Designing a nanobody against a YgaB family protein, swap by swap

Our target is a YgaB family protein from Bacillus alveayuensis, and the sequence shown may be just one domain of it. The binder is a nanobody, a single antibody domain that reaches its target mainly through three loops, CDR1, CDR2 and CDR3. Every structure and every binding outcome in this talk is a computer prediction, not a laboratory measurement. Residues are numbered sequentially along each chain, not by an antibody scheme.

Target sequence: MQSRFDQLVREQLATMEKLLFIQGEMERCQQLQTLLQDDEMIQEVESQISEMRQQLHNIQKTFERQTEEVIKTYQLEHI

Starting binder sequence: DVQLVESGGGLVQPGGSLRLSCAASESTINFATMAWYRQGPGEQRELVAVILLGGRIAYADSVKGRFTISRDNAKNMVYLLMSNLRPEDTAVYYCNRDINGPWGQGTQVTVSS

Predicted structure:
């Protein structure tokens, strides 16, 4: 039996975990770029980094919305 | 930390085939970028093949058309299928996720006539 607040916090934590995972993957791909010598490998890695930047943007927007919902729900429970 | 264990190496004749395996201790490597490297005698470690987060795959020119990287997320495994092997493919092969992190012991591939 879980409250609305507890559910929202769990969703927010899951979003944070995804954000941290994608940030880590992007950093590893950027480090990998220093080893690339083949044009096709360079292009594929650059494309992947570009896609991850877009994913991070979208996840950050989701996290911001979830943060607003958590705050609103907390305030309603303390009125 | 994720631990990676390479296996499947051995002695093979030129033109032969081997499949290397990379076993992960945790499922957190699923969907992650994974790569195979090799280091020949007296040489620097070089990137051979990569499978990226979105499923994009790329190969070094020296192995393109002969090697195939793949993964099985259900088993936490990454593979390197090596075909038409040549003496210059002789090396210790490593799988890795983080070039600044720990490396496994690798698996020796020896191609000798």
């Amino acid at each position: 039996m879980q409250s609305r607040f507890d559910q929202l916090v769990r969703e927010q934590l899951a979003t944070m975990e995804k954000l941290l995972f994608i940030q880590g993957e992007m950093e590893r791909c950027q480090q990998l770029q220093t080893l690339l010598q083949d044009d096709e490998m360079i292009q594929e890695v650059e494309s992947q980094i570009s896609e991850m930047r877009q994913q991070l943007h979208n996840i950050q927007k989701t996290f911001e919305r979830q943060t607003e919902e958590v705050i609103k729900t907390y305030q309603l429970e303390h009125i | 930390d994720v631990q990676l264990v390479e296996s499947g190496g051995g002695l093979v004749q030129p033109g032969g085939s081997l499949r290397l395996s990379c076993a992960a201790s945790e499922s957190t490597i699923n969907f992650a970028t994974m790569a195979w490297y090799r280091q020949g005698p007296g040489e620097q470690r070089e990137l051979v093949a990569v499978i990226l987060l979105g499923g994009r795959i790329a190969y070094a020119d020296s192995v393109k058309g002969r090697f195939t990287i793949s993964r099985d997320n259900a088993k936490n495994m990454v593979y390197l299928l090596m075909s038409n092997l040549r003496p210059e493919d002789t090396a210790v092969y490593y799988c890795n996720r983080d070039i600044n992190g720990p490396w496994g012991q690798g698996t020796q591939v020896t191609v000798s006539s």

The site on the target is mostly helical, running from F21 to L35 and from E40 to M52, with L36 and D38 in the loop between. It mixes greasy side chains, such as L32, L35, M41 and V45, with a good deal of charge: E25, E40, E44 and E51 are negative, and R28 is positive.

In the starting model, the binder's CDR1 sits near the target's E25 and C29, CDR2 lies along E44, V45 and Q48, and CDR3 meets R28, Q31 and L35. Framework residues contribute too: K64 pairs with the target's E40, and L47 rests on L32 and M41. This design is the first current lead.

Step 1. The swaps are A32R in CDR1 and A58F in CDR2. In the current lead, A32 only grazes the target's F21 and E25, while A58 sits against M41 and E44. Bottom line on A32R/A58F: much poorer predicted binding, so the current lead stays. The model offers no placement we can trust, so new contacts can't be read. Both swaps put a large side chain where a small one was, and crowding is a plausible reason, though the pair can't be separated.

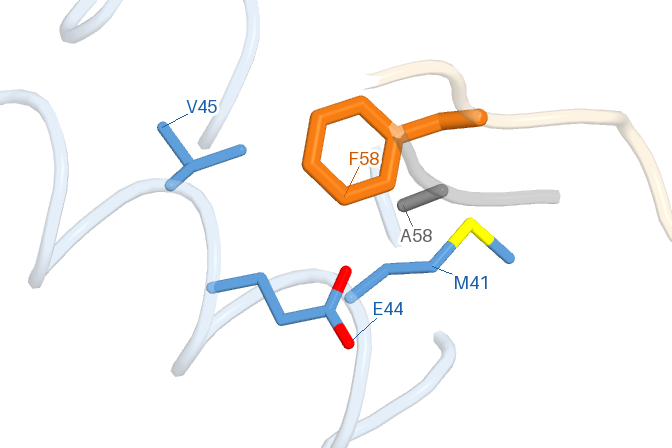
Close-up of A58F, with the old side chain in gray, the new one in orange, and the target's M41, E44 and V45 in blue. Throughout, dashed lines are the polar contacts of just the one model drawn; the text goes by what most predictions agree on, which may be fewer bonds.

Step 2. Now a single swap in CDR2, L52R. L52 lies against the target's E44, V45 and Q48. For the binder carrying L52R, the association with the target is predicted to be strongly disfavored relative to the current lead, which we keep. Again the modelled pose is too uncertain to give new contacts. The likely trouble is that arginine trades a greasy side chain for a charged one beside V45, and a nearby glutamate doesn't seem to make up for it.

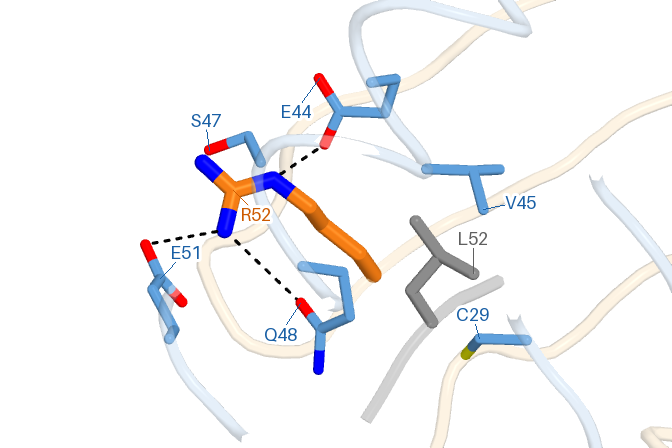
Close-up of L52R, with the target's C29, E44, V45, S47, Q48 and E51.

Step 3. The same CDR2 position comes back as L52D, joined by N100K in CDR3. L52 has the contacts we just saw, and N100 hydrogen-bonds to the target's Q31. With L52D/N100K, the overall complex is predicted to be much more loosely bound, and the current lead holds. No reliable pose emerges here either. Aspartate also loses the greasy contact, and it brings a negative charge toward E44, which may hurt; how much N100K adds is unknown.

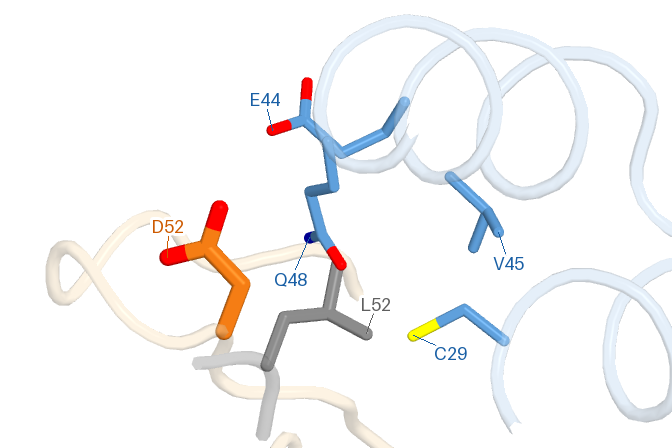
Close-up of L52D, with the target's C29, E44, V45 and Q48.

Step 4. We move to CDR1 for F31M. In the current lead, F31 has no steady contact with the target. Bottom line on F31M: predicted binding is about unchanged, and the current lead stays. The new methionine does settle against the target's F21, yet that contact brings no predicted gain. Perhaps it simply adds little at the rim of the interface.

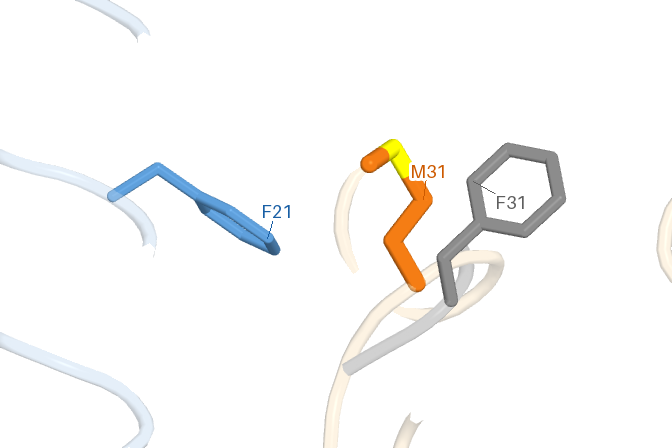
Close-up of F31M, with the target's F21.

Step 5. The swaps are R56S in CDR2 and R97K in CDR3. R56 forms salt bridges with the target's E44 and E51 and rests on S47. R97 lies against R28, a neighbor of like charge. For the binder carrying R56S/R97K, the association is predicted to be far less favorable than for the current lead, which remains in place. The pose is not dependable enough to list contacts. Serine has neither the charge nor the bulk of arginine, which may matter next to those glutamates, but R97K could share the blame.

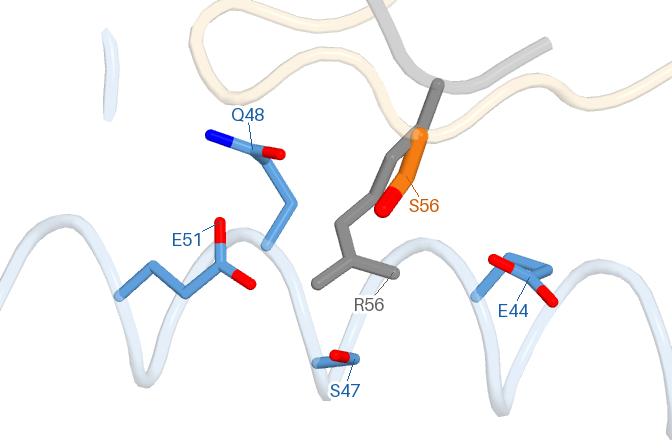
Close-up of R56S, with the target's E44, S47, Q48 and E51.

Step 6. In CDR3 we try D98Y. D98 sits against the target's R28. With D98Y, the overall complex seems more loosely bound in the prediction, so the current lead is kept. Tyrosine still lies on R28, and the binder's I99 picks up L32, while L52 loses its contact with E44. A likely reason is charge: aspartate is negative and suits the positive R28, whereas tyrosine is neutral.

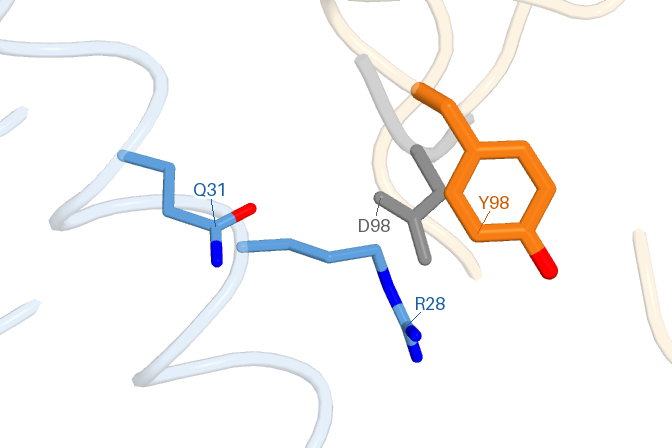
Close-up of D98Y, with the target's R28 and Q31.

Step 7. Two gentle swaps arrive together, I57V in CDR2 and I99L in CDR3. I57 just grazes the target's E44, and I99 rests on Q31 and L35. Bottom line on I57V/I99L: poorer predicted binding, and the current lead stays. With no settled pose, the contacts don't explain the result. Both swaps keep a greasy side chain, so a subtle loss of fit is possible, but we can't say at which position.

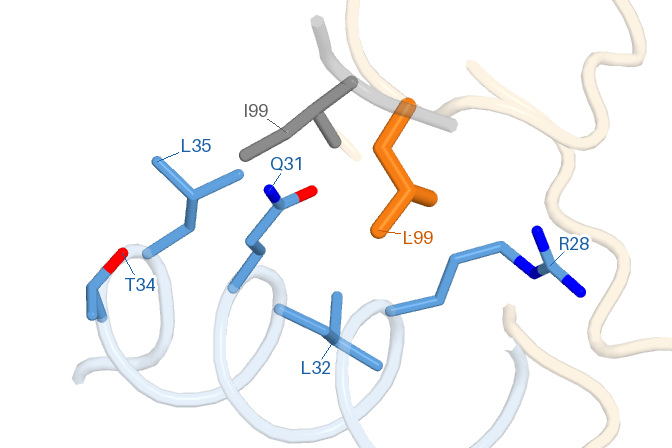
Close-up of I99L, with the target's R28, Q31, L32, T34 and L35.

Step 8. Next is V50A, at the start of CDR2. V50 makes only slight contact with the target's L32 and M41. For the binder carrying V50A, the association is predicted to be disfavored relative to the current lead, which we retain. A50 does rest on L32, but nearby contacts thin out: L47 lets go of M41, and both L52 and A58 let go of E44. Alanine is smaller than valine, so it probably fills this greasy spot less well.

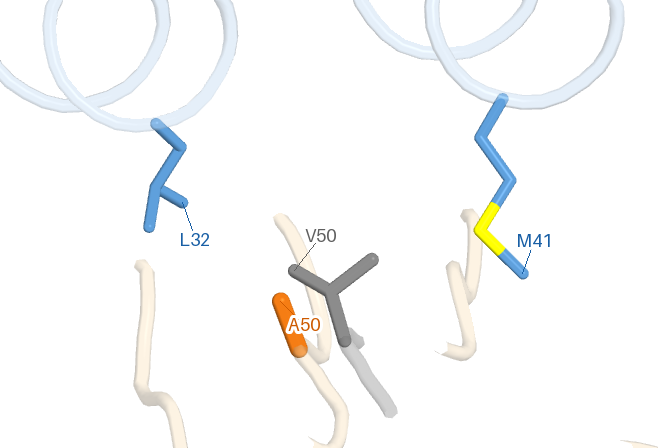
Close-up of V50A, with the target's L32 and M41.

Step 9. The swaps are T33Y in CDR1 and I57R in CDR2. T33 hydrogen-bonds to the target's E25, through its backbone as well as its side chain, and touches C29. I57 only brushes E44. With T33Y/I57R, the overall complex seems more tightly bound in the prediction, and this design becomes the current lead. Y33 now lies across R28, C29 and L32, while R57 finds no steady partner. Nearby, N30 reaches F21 and A32 engages E25, though L53 gives up F21 and M52. The broad aromatic ring of Y33 is the likelier source of the gain, but the two swaps are not tested apart.

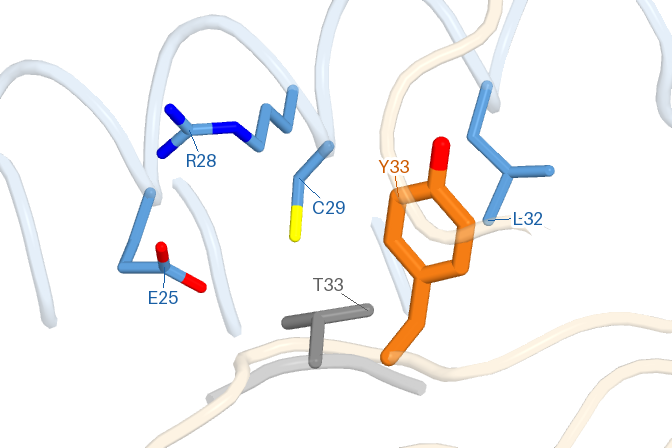
Close-up of T33Y, with the target's E25, R28, C29 and L32.

Step 10. On this new lead we try A32G in CDR1 with I99P in CDR3. A32 now makes backbone hydrogen bonds to the target's E25 and Q48 and touches E25 and M52; I99 still rests on Q31 and L35. Bottom line on A32G/I99P: predicted binding is about unaffected, and the current lead stays. G32 merely skims E25 and R28, and P99 keeps L35 but not Q31. Y33 gains a backbone hydrogen bond to E25 and L53 regains F21, while D98 loses R28 and N100 loses Q31. Gains and losses may roughly cancel.

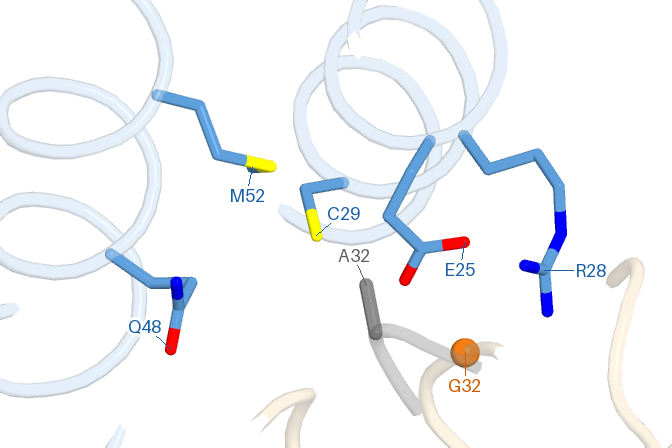
Close-up of A32G, with the target's E25, R28, C29, Q48 and M52.

Step 11. A single swap, Y33G, tests the CDR1 tyrosine, which lies on the target's R28, C29 and L32. For the binder carrying Y33G, the association is predicted to be strongly disfavored relative to the current lead, which is unchanged. The model no longer commits to a pose. Glycine has no side chain to cover this patch, and that is the probable reason.

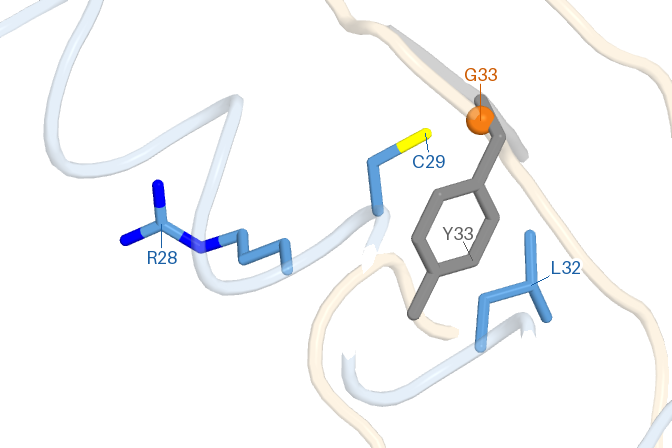
Close-up of Y33G, with the target's R28, C29 and L32.

Step 12. In CDR2 we pair L53V with R56L. In the current lead, L53 only skims the target's Q48, and R56 packs against E44 and forms a salt bridge with it. With L53V/R56L, the overall complex seems about as tightly bound in the prediction, so the current lead stays. V53 still skims Q48. L56 gives up the salt bridge but rests on M41 and E44, and A32 loses its backbone hydrogen bond to Q48. Greasy contact with M41 may compensate for the lost charge pairing.

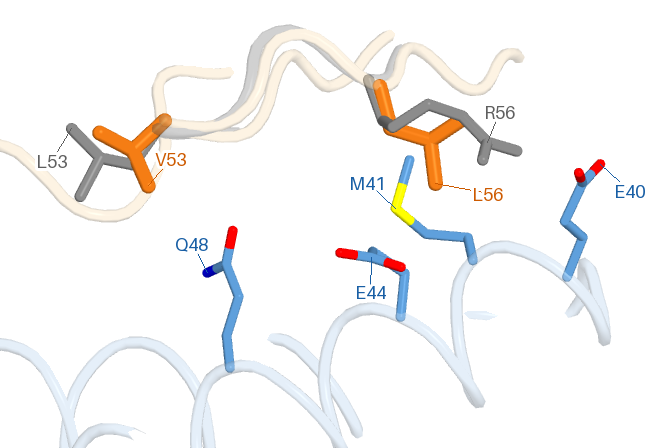
Close-up of L53V/R56L, with the target's E40, M41, E44 and Q48.

Step 13. We return to CDR1 position 31 with F31T. F31 makes only marginal contact with the target's E25. Bottom line on F31T: predicted binding is about unaffected, and the current lead remains. T31 grazes E25 in the same way. With so little contact on either side of the swap, there is probably little to lose.

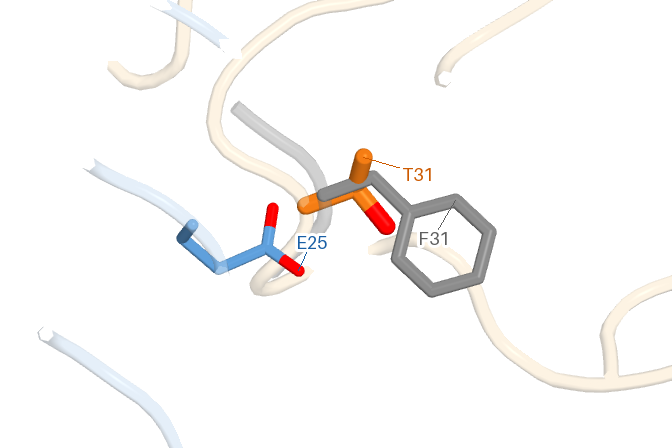
Close-up of F31T, with the target's E25.

Step 14. Neighboring CDR1 swaps come together, A32N and Y33E. A32 contacts the target's E25, Q48 and M52, and Y33 covers R28, C29 and L32. For the binder carrying A32N/Y33E, the association is predicted to be much less favorable than for the current lead, which we keep. No trustworthy pose is available. Glutamate replaces an aromatic ring with a negative charge, near E25 and beside greasy L32, which is a likely problem; the part played by A32N stays open.

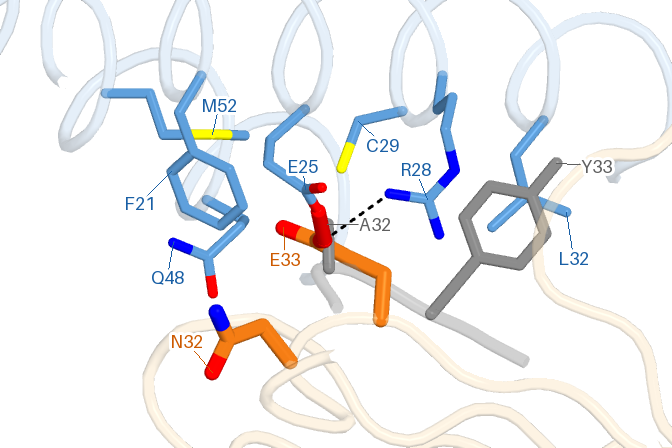
Close-up of A32N/Y33E, with the target's F21, E25, R28, C29, L32, Q48 and M52.

Step 15. In CDR3 the swaps are I99E and N100S. I99 rests on the target's Q31 and L35, and N100 hydrogen-bonds to Q31. With I99E/N100S, the overall complex seems more loosely bound in the prediction, and the current lead stays. S100 keeps the hydrogen bond to Q31. E99 still touches L35 but leaves Q31, and the framework residue Y37 loses L35. A charged side chain is a poor match for greasy L35, so I99E is the likelier culprit, though the pair was tried only together.

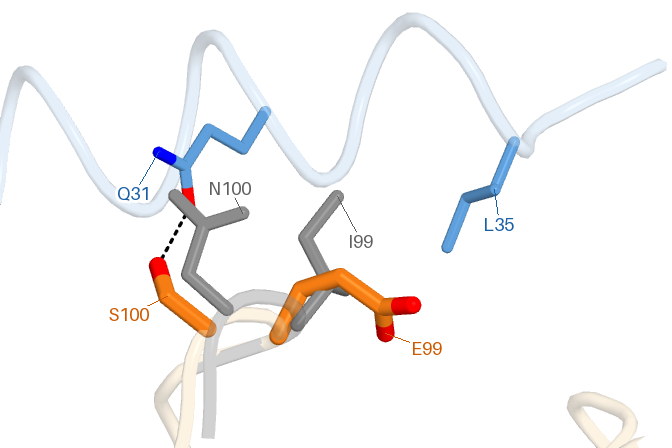
Close-up of I99E/N100S, with the target's Q31 and L35.

Step 16. Position 33 gets another swap, Y33V. The tyrosine covers the target's R28, C29 and L32. Bottom line on Y33V: predicted binding is about unchanged, so the current lead stays. V33 keeps C29 and adds a backbone hydrogen bond to E25. L53 picks up E25, Q48 and M52, while N30 loses F21 and A32 loses E25. Valine is smaller than tyrosine but still greasy, and that may be enough here.

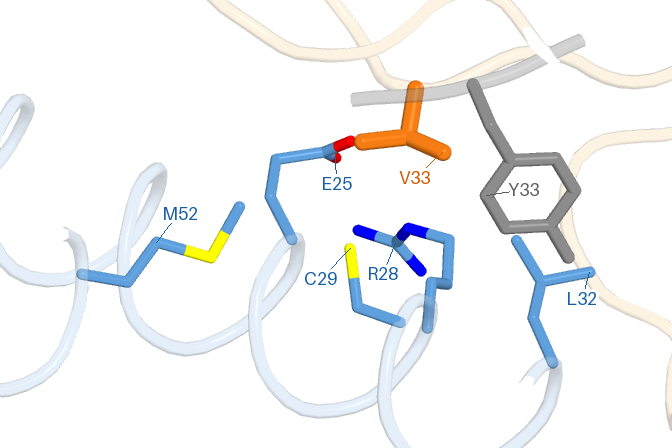
Close-up of Y33V, with the target's E25, R28, C29, L32 and M52.

Step 17. Here A32G is tried by itself. A32 makes backbone hydrogen bonds to the target's E25 and Q48 and touches E25 and M52. For the binder carrying A32G, the association is predicted to be favored over the current lead, and it becomes the new one. G32 only grazes F21 and E25. Y33 gains a backbone hydrogen bond to E25 and L53 gains F21, but N30 loses F21 and R97 loses both E25 and R28. These contacts don't clearly explain the gain. Since A32G with I99P showed none, I99P probably carries a cost.

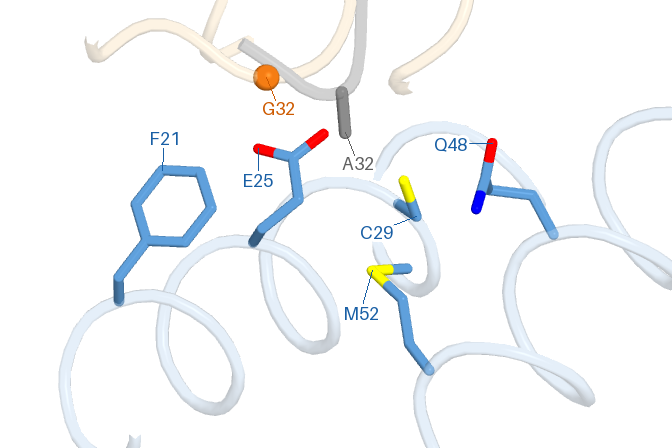
Close-up of A32G, with the target's F21, E25, C29, Q48 and M52.

That last lead is the best design overall. It carries A32G, T33Y and I57R, and it is predicted to bind far better than the starting nanobody, with moderate confidence in the modelled interface.

Final binder sequence: DVQLVESGGGLVQPGGSLRLSCAASESTINFGYMAWYRQGPGEQRELVAVILLGGRRAYADSVKGRFTISRDNAKNMVYLLMSNLRPEDTAVYYCNRDINGPWGQGTQVTVSS

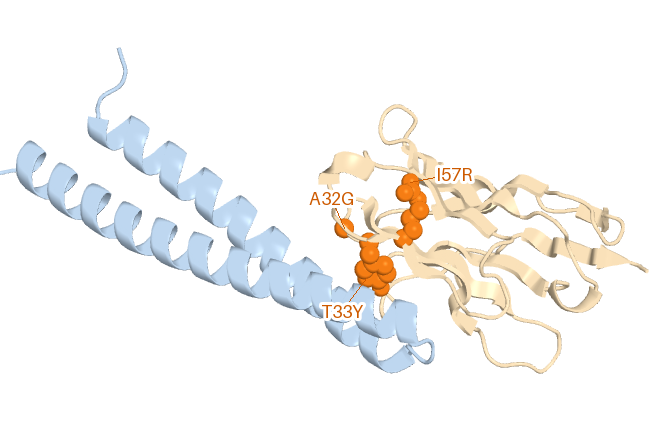
The whole final complex, with the target in pale blue, the binder in pale orange, and the side chains that differ from the start as orange spheres.

So what does this target want from a binder? In CDR1, the predictions favor a greasy side chain at position 33, over the target's R28, C29 and L32. Tyrosine and valine come out about level, glycine fails badly, and glutamate fails in company with A32N. Next door, position 32 favors glycine; arginine and asparagine were each tried only in pairs that did badly. Position 31 tolerates methionine or threonine.

In CDR2, leucine at 52 looks central, facing E44, V45 and Q48. Arginine there does badly alone, and aspartate does badly alongside N100K. Valine at 50 is better kept than trimmed to alanine. Position 56 favors a side chain with some reach: arginine can pair with E44 and E51, and leucine holds level when paired with L53V, but serine appears only in a pair that fails. The arginine at 57 arrived with T33Y, so its own value is unknown.

In CDR3, the predictions favor a negative D98 facing R28. Isoleucine at 99 looks best left alone against Q31 and L35, although each replacement was tried alongside another swap. N100 offers Q31 a hydrogen bond, which serine can also make. In the framework, K64 pairs with E40 and L47 rests on M41, but neither was varied, so their importance is only inferred.

The things to avoid, as far as these predictions go, are charge in the greasy center and an empty space at position 33.